The target was a bacteriocin from Streptococcus, possibly a single domain of it.

Target sequence: MIKSNLYKKVYKIVYIIDFSELEQEPLFNNKFQEIGEWFTNSGKRWICSSILSPDDFKSYILKNVKITDGAKIKFFKDYFPISTNSEIEF

Starting nanobody, numbered sequentially along the chain: QVKLEESGGGLVQAGGSLRLSCAASGSISSILYIGWFRQAPGKEREFVADINTGSGRRYYADSVKGRFTIYRDNYKNTVYLQMNSLKPEDTAVYYCNAFDSRRAEQYWGQGTQVTVSS

Predicted starting complex, target first:
Amino acid sequence: MIKSNLYKKVYKIVYIIDFSELEQEPLFNNKFQEIGEWFTNSGKRWICSSILSPDDFKSYILKNVKITDGAKIKFFKDYFPISTNSEIEF
Amino acid sequence: QVKLEESGGGLVQAGGSLRLSCAASGSISSILYIGWFRQAPGKEREFVADINTGSGRRYYADSVKGRFTIYRDNYKNTVYLQMNSLKPEDTAVYYCNAFDSRRAEQYWGQGTQVTVSS
């Protein structure tokens, strides 16, 4: 429900969250809709288009995903449309 | 506008195979991910597989790994889902899905029914 239309920053970054090292799939919480538009939000890889900075996006996910080992979560950003070298880890 | 046209669904016996096709047309230059979701009766729609159009990297749900293969014909702008060793629990409506990274928009096909009889 939260819209960022009132802010000057208008571009979005595509984020990929890789949970492949976890034993179980993390649960998606509908609150996560507030930080962006989710392309995939189930399984062990989630993809979100968000106006959050990489640091803010990562911090939000690590704080709000209910897991005990955040070090097993990998974060990537995708640079479109320019490069075949996508999914840059941060 | 992006249009996704699915085909290839049908009735098949357990252990059999089907190949689904999804033809993408329209303003497709910024489609970053294209793939498949499915929805069985009484269940929520679930991810099956997708492919990154830039890197070519493929990703599969654990429930289909080793049995399903996603691949893309860049010349035809068509994505395929080869489904082998089908099980009754694979019975669902399969939806092609595309994510336009520049516009931050998703597009869905009409769905194609896959029914696996035991």

All structures and binding effects described here were computed rather than measured.

## Candidate 1: Y59D/S101Y

The Y59D/S101Y variant was predicted to be a far weaker binder than the starting design, which remained the template. In CDR2, Y59 had rested against target R45 and hydrogen-bonded to its backbone, while S101 in CDR3 only grazed target V14 and F80. The variant could not be placed reliably, so lost aromatic contact and added bulk were both possible causes.

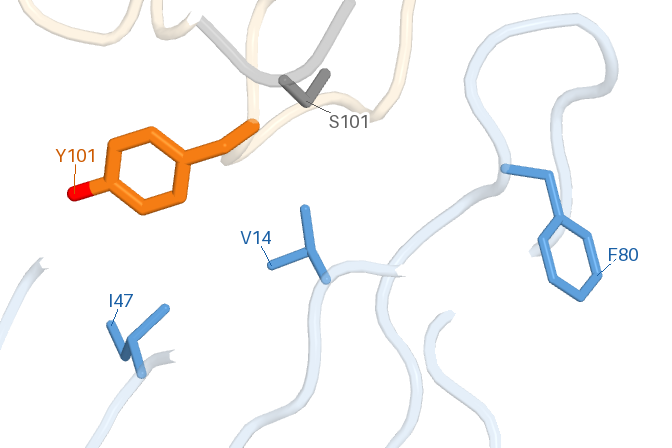
The S101Y site near target V14, I47 and F80, with the old side chain gray, the new one orange and target residues blue. Throughout, dashed lines are the polar contacts of just the one model drawn; the text goes by what most predictions agree on, which may be fewer bonds.

## Candidate 2: Q106K

Introduced into CDR3, Q106K was a predicted improvement for binding. Like glutamine, lysine lay against target F39, but it also donated a hydrogen bond to the backbone of target W38, which may explain the gain. This candidate became the template.

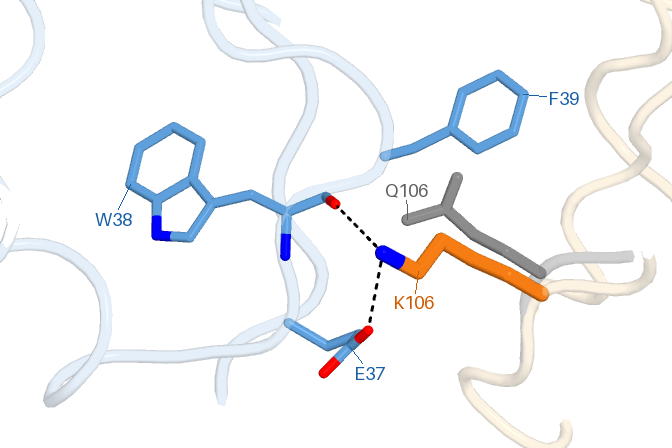
Q106K beside target E37, W38 and F39.

## Candidate 3: Y33H

When Y33H was introduced into the template, predicted binding declined sharply, and the mutation was discarded. Y33 of CDR1 had covered F39 and I47, hydrophobic residues on the target's strands. No dependable complex emerged with histidine, whose smaller, more polar ring probably suited this surface poorly.

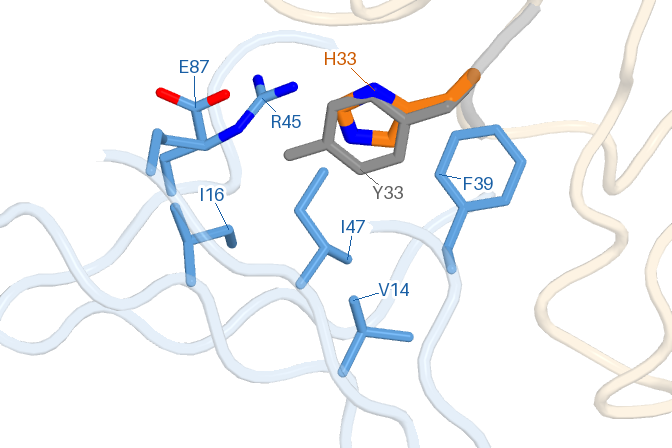
Y33H laid onto the template's pose, near target F39, I47 and E87.

## Candidate 4: A98G

With A98G, the binder was expected to grip the target about as well as before. Alanine and glycine at this CDR3 position both merely brushed target F39, suggesting that the methyl group contributed little. The template was retained.

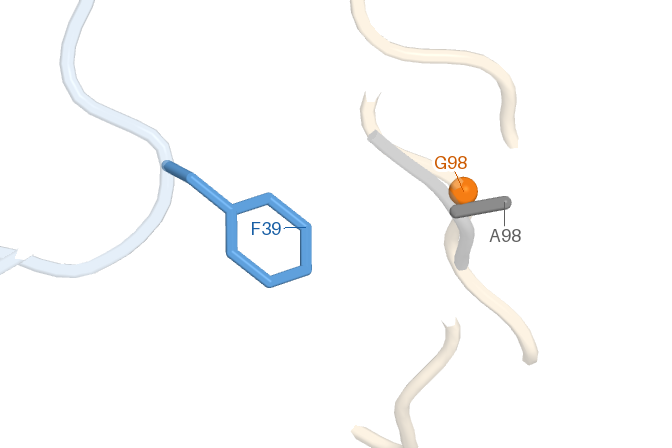
A98G beside target F39.

## Candidate 5: Y33V/F99S

The Y33V/F99S variant was modelled as binding far less tightly than the template and was set aside. Y33 had contacted target F39 and I47, and F99 of CDR3 had lain against target V14, F39 and S49. Removing both rings plausibly stripped the cover from this hydrophobic patch, although the uncertain model could not separate their contributions.

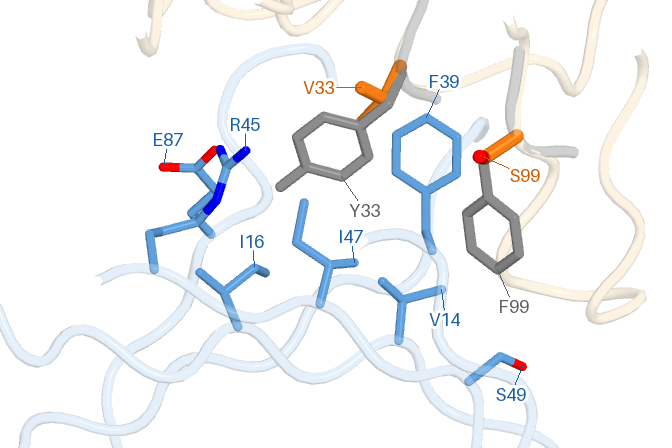
Y33V/F99S laid onto the template's pose, near target V14, F39, I47 and S49.

## Candidate 6: N52D

Predicted engagement of the target by the N52D variant waned drastically, leaving no credible binding mode. In the template, N52 of CDR2 hydrogen-bonded to target E87, with target D78 nearby. Aspartate replaced a hydrogen-bond donor with a negative charge that these acids would probably repel. Asparagine was kept.

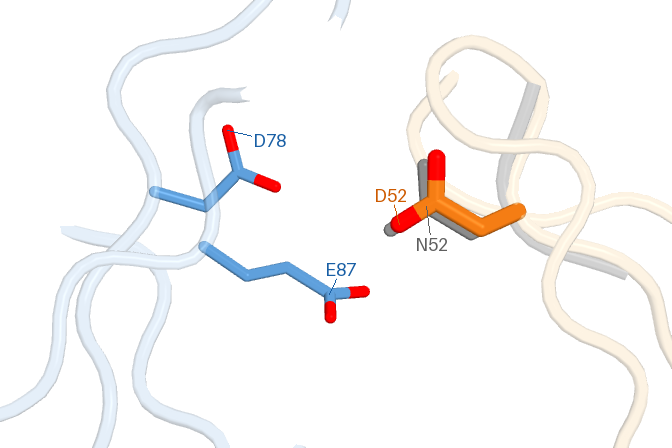
N52D laid onto the template's pose, near target D78 and E87.

## Candidate 7: L32Y/D50I

The L32Y/D50I variant was computed to be a much weaker binder than the template and was dropped. L32 of CDR1 had sat against target V14 and D78, and D50 of CDR2 had formed a salt bridge with target R45. Isoleucine could not supply that charge, and tyrosine may have crowded the leucine's site, but no reliable structure was available to examine either explanation.

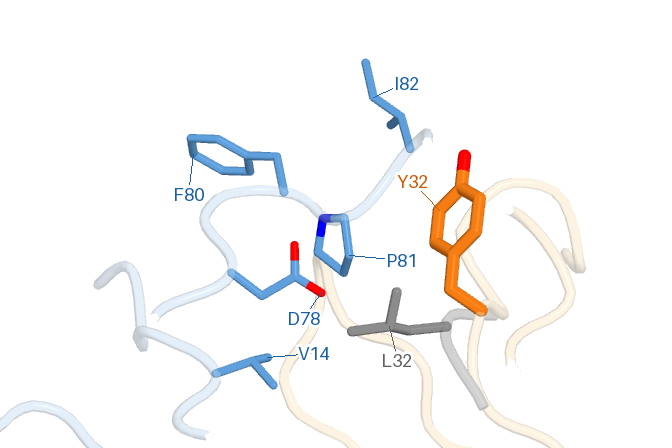
L32Y among target V14, D78, F80 and P81.

## Candidate 8: Y33R/T53V

Introduced together, Y33R/T53V were a major predicted setback for binding, and neither was kept. T53 of CDR2 had no consistent target contact, whereas Y33 covered target F39 and I47. The variant's placement was uncertain. Arginine seemed ill-suited to a hydrophobic patch near target R45, although an effect of valine could not be excluded.

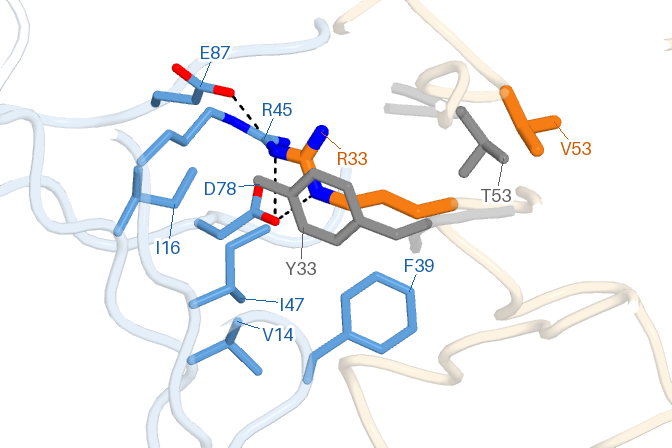
Y33R/T53V with target F39, R45, I47 and E87.

## Candidate 9: Y59H

When Y59H was introduced, predicted binding declined, so tyrosine stayed. Y59 had leaned on target R45 and hydrogen-bonded to the backbone of both K44 and R45. Histidine still touched R45, but its hydrogen bonds went to target R45 and E87. These apparently did not compensate for a smaller ring and the lost backbone interactions.

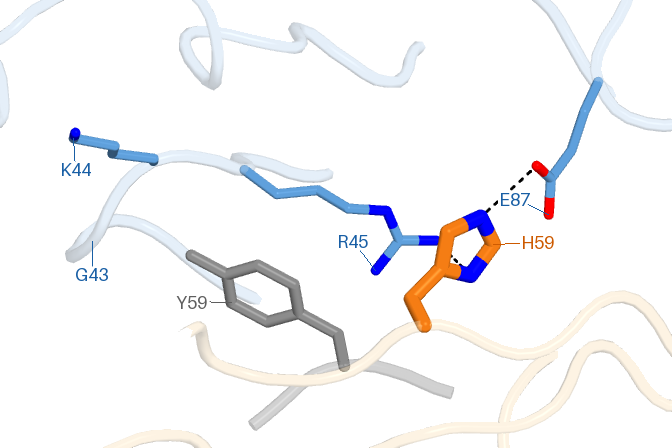
Y59H near target K44, R45 and E87.

## Candidate 10: S55Y

With S55Y, the binder was predicted to grip the target less well, and the template stood. S55 of CDR2 had skimmed target T84, N85 and E87, whereas tyrosine found no stable partner and the nanobody shifted. Binder I31 and L32 reached target N85, and Y33 met target R45, but L32, Y33 and F99 lost target V14, F39 and S49, respectively. The shift probably sacrificed more valuable contacts than it created.

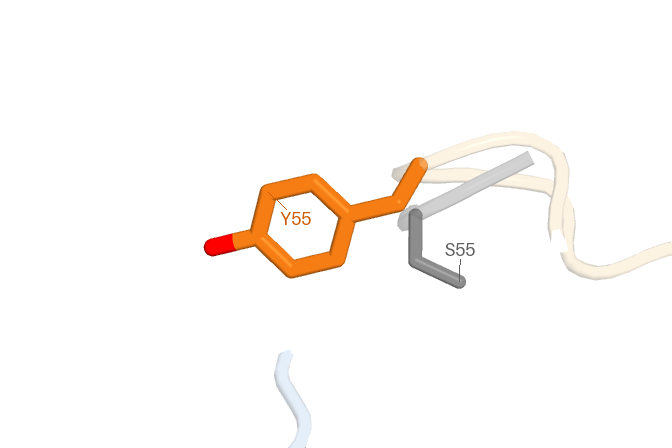
S55Y, with the old binder laid onto the new pose and no target residue close enough to be drawn.

## Candidate 11: N52H/A98M

The N52H/A98M variant was modelled as binding about as tightly as the template and was not adopted. H52 exchanged asparagine's hydrogen bond to target E87 for one to D78 and met target N85, while M98 gave up alanine's faint contact with target F39. Framework F37 gained contact with F39, but binder L32, F99 and K106 lost target D78, V14 and F39, respectively. Gains and losses appeared to cancel.

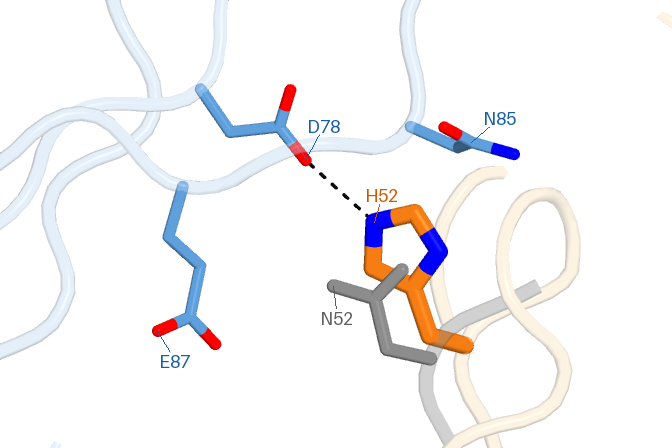
N52H near target D78, N85 and E87.

## Candidate 12: Y33F

Predicted engagement of the target by the Y33F variant intensified, making it the new template. Phenylalanine preserved tyrosine's contacts with target F39 and I47 and added I16. Binder N52 and S55 also settled against target E87, although F99 lost target V14. Removing the hydroxyl while keeping the ring probably gave a better match to the hydrophobic surface.

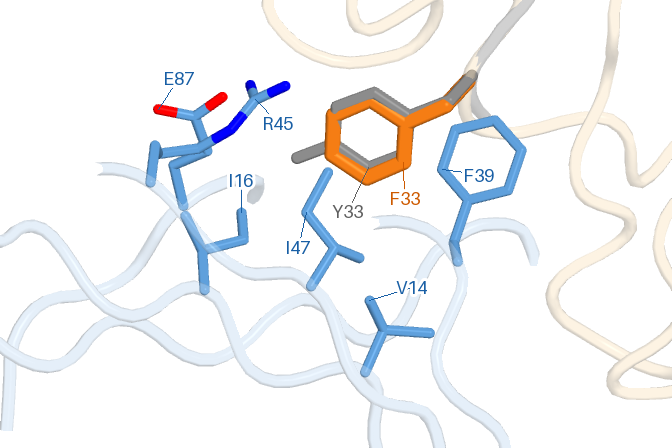
Y33F with target I16, F39 and I47.

## Candidate 13: S29V/L32D

The S29V/L32D variant was predicted to be a weaker binder than the template and was not carried forward. In CDR1, V29 lost serine's marginal contact with target F80 and P81. L32 had spanned target V14, D78 and F80, whereas D32 retained only F80. Binder S101 gained a backbone hydrogen bond to target S49, but S30 left target P81, and N52 and S55 lost interactions with target E87. Reduced hydrophobic contact and an acid near D78 were plausible causes, though neither mutation was tested alone.

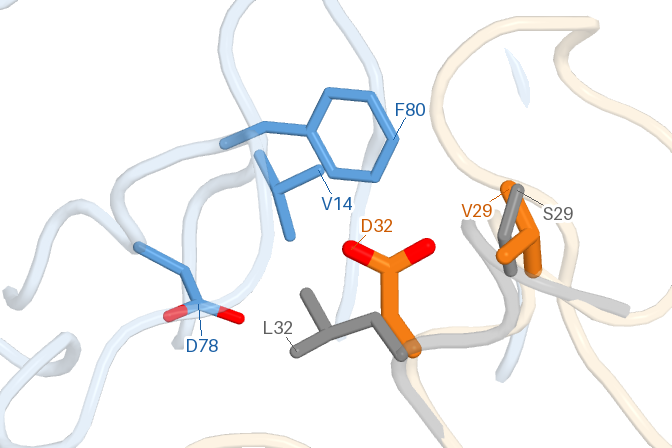
S29V/L32D with target V14, D78 and F80.

## Candidate 14: T53S/Y59W

Introduced into CDR2, T53S/Y59W improved predicted binding, and both mutations entered the template. S53 sat against target F80, which threonine had only grazed. Y59 had rested on target R45, whereas the broader tryptophan ring also reached target D18 and S20. Binder F99 regained target V14 and released S49. Closer contact at either mutated site could have produced the benefit.

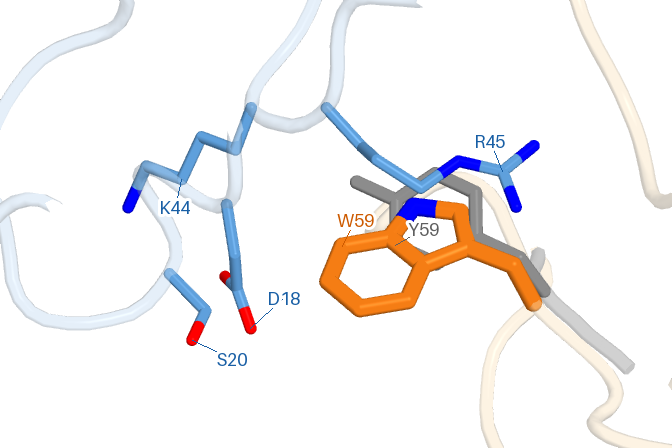
Y59W against target D18, S20 and R45.

## Candidate 15: F33I/F99H

When F33I/F99H was introduced, predicted binding fell steeply, and the template was unchanged. F33 had covered target I16, F39 and I47, and F99 had covered target V14 and F39. No trustworthy complex was obtained. Isoleucine was hydrophobic but lacked a flat ring, and histidine was more polar, so either might have fitted the patch poorly.

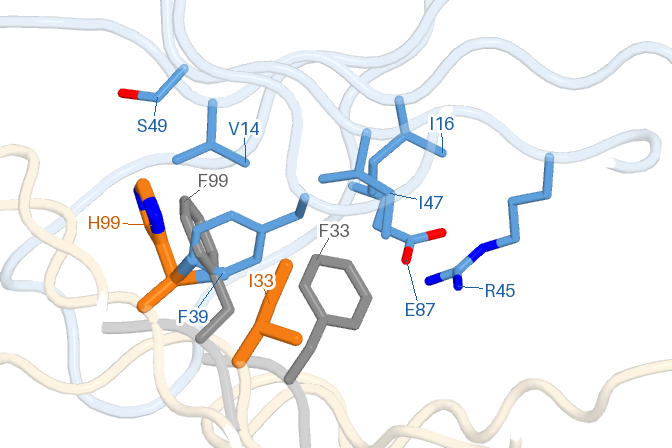
F33I/F99H with target V14, I16, F39 and I47.

## Candidate 16: F99Y/K106Q

With F99Y/K106Q, the binder was expected to grip the target better, and both mutations were kept. Y99 retained phenylalanine's contact with target F39 but lost V14. The restored Q106 also stayed against F39, without lysine's hydrogen bond to the backbone of target W38. These contacts did not explain the gain, but they suggested that the earlier hydrogen bond was dispensable in this background.

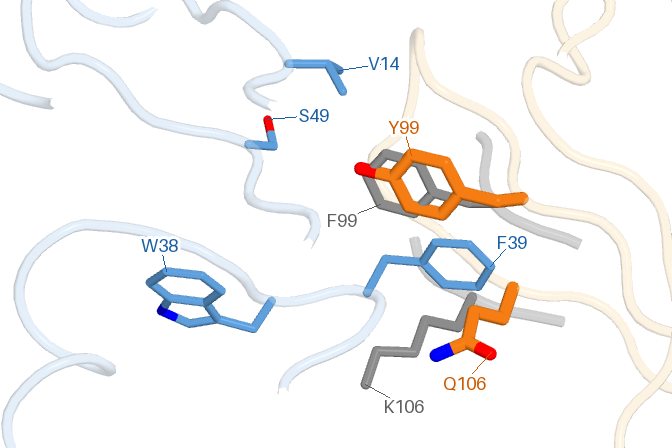
F99Y/K106Q near target V14, W38 and F39.

## The resulting design

Candidate 16 was the best design overall. It carried Y33F/T53S/Y59W/F99Y relative to the start, was predicted to bind far better, and had a confidently modelled interface.

Final sequence: QVKLEESGGGLVQAGGSLRLSCAASGSISSILFIGWFRQAPGKEREFVADINSGSGRRWYADSVKGRFTIYRDNYKNTVYLQMNSLKPEDTAVYYCNAYDSRRAEQYWGQGTQVTVSS

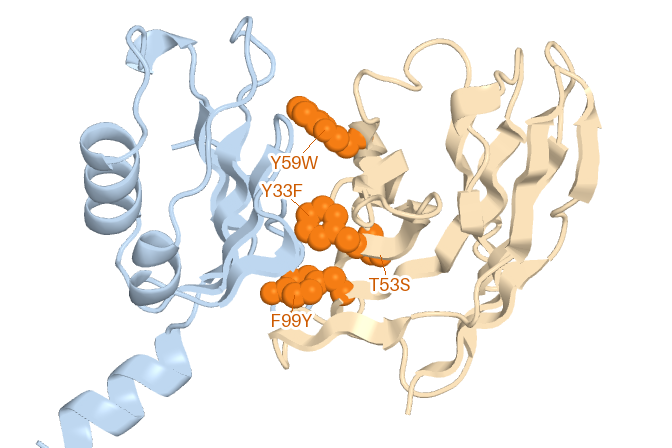
The final complex, with the target pale blue, the binder pale orange and side chains that differ from the start shown as orange spheres.

## What the predictions favored

The predictions favored aromatic cover for the target's hydrophobic strand residues. Binder position 33 did best as phenylalanine, against target I16, F39 and I47. Binder F37, N97, Y99 and Q106 also gathered around F39, with phenylalanine or tyrosine accommodated at 99 and glutamine or lysine at 106. Leucine at 32 bridged target V14, D78 and F80.

CDR2 met a more charged surface. The favored arrangement placed a large aromatic residue at 59 against target R45, an acid at 50 paired with that arginine, and R57 opposite target D18 and E87. Compact polar residues completed it, with N52 hydrogen-bonding to target D78 and S86, S53 against F80, and S55 bonding to S86 and E87. Framework D62 paired with target K44. Positions 57 and 62 were never varied, so their roles were inferred from the models alone.

Single mutations argued against histidine at 33 or 59, an acid at 52 and a bulky ring at 55. Paired mutations suggested, less conclusively, that designs should also avoid non-aromatic residues at 33, smaller polar residues at 99, acids at 32 or 59, and loss of the D50 salt bridge.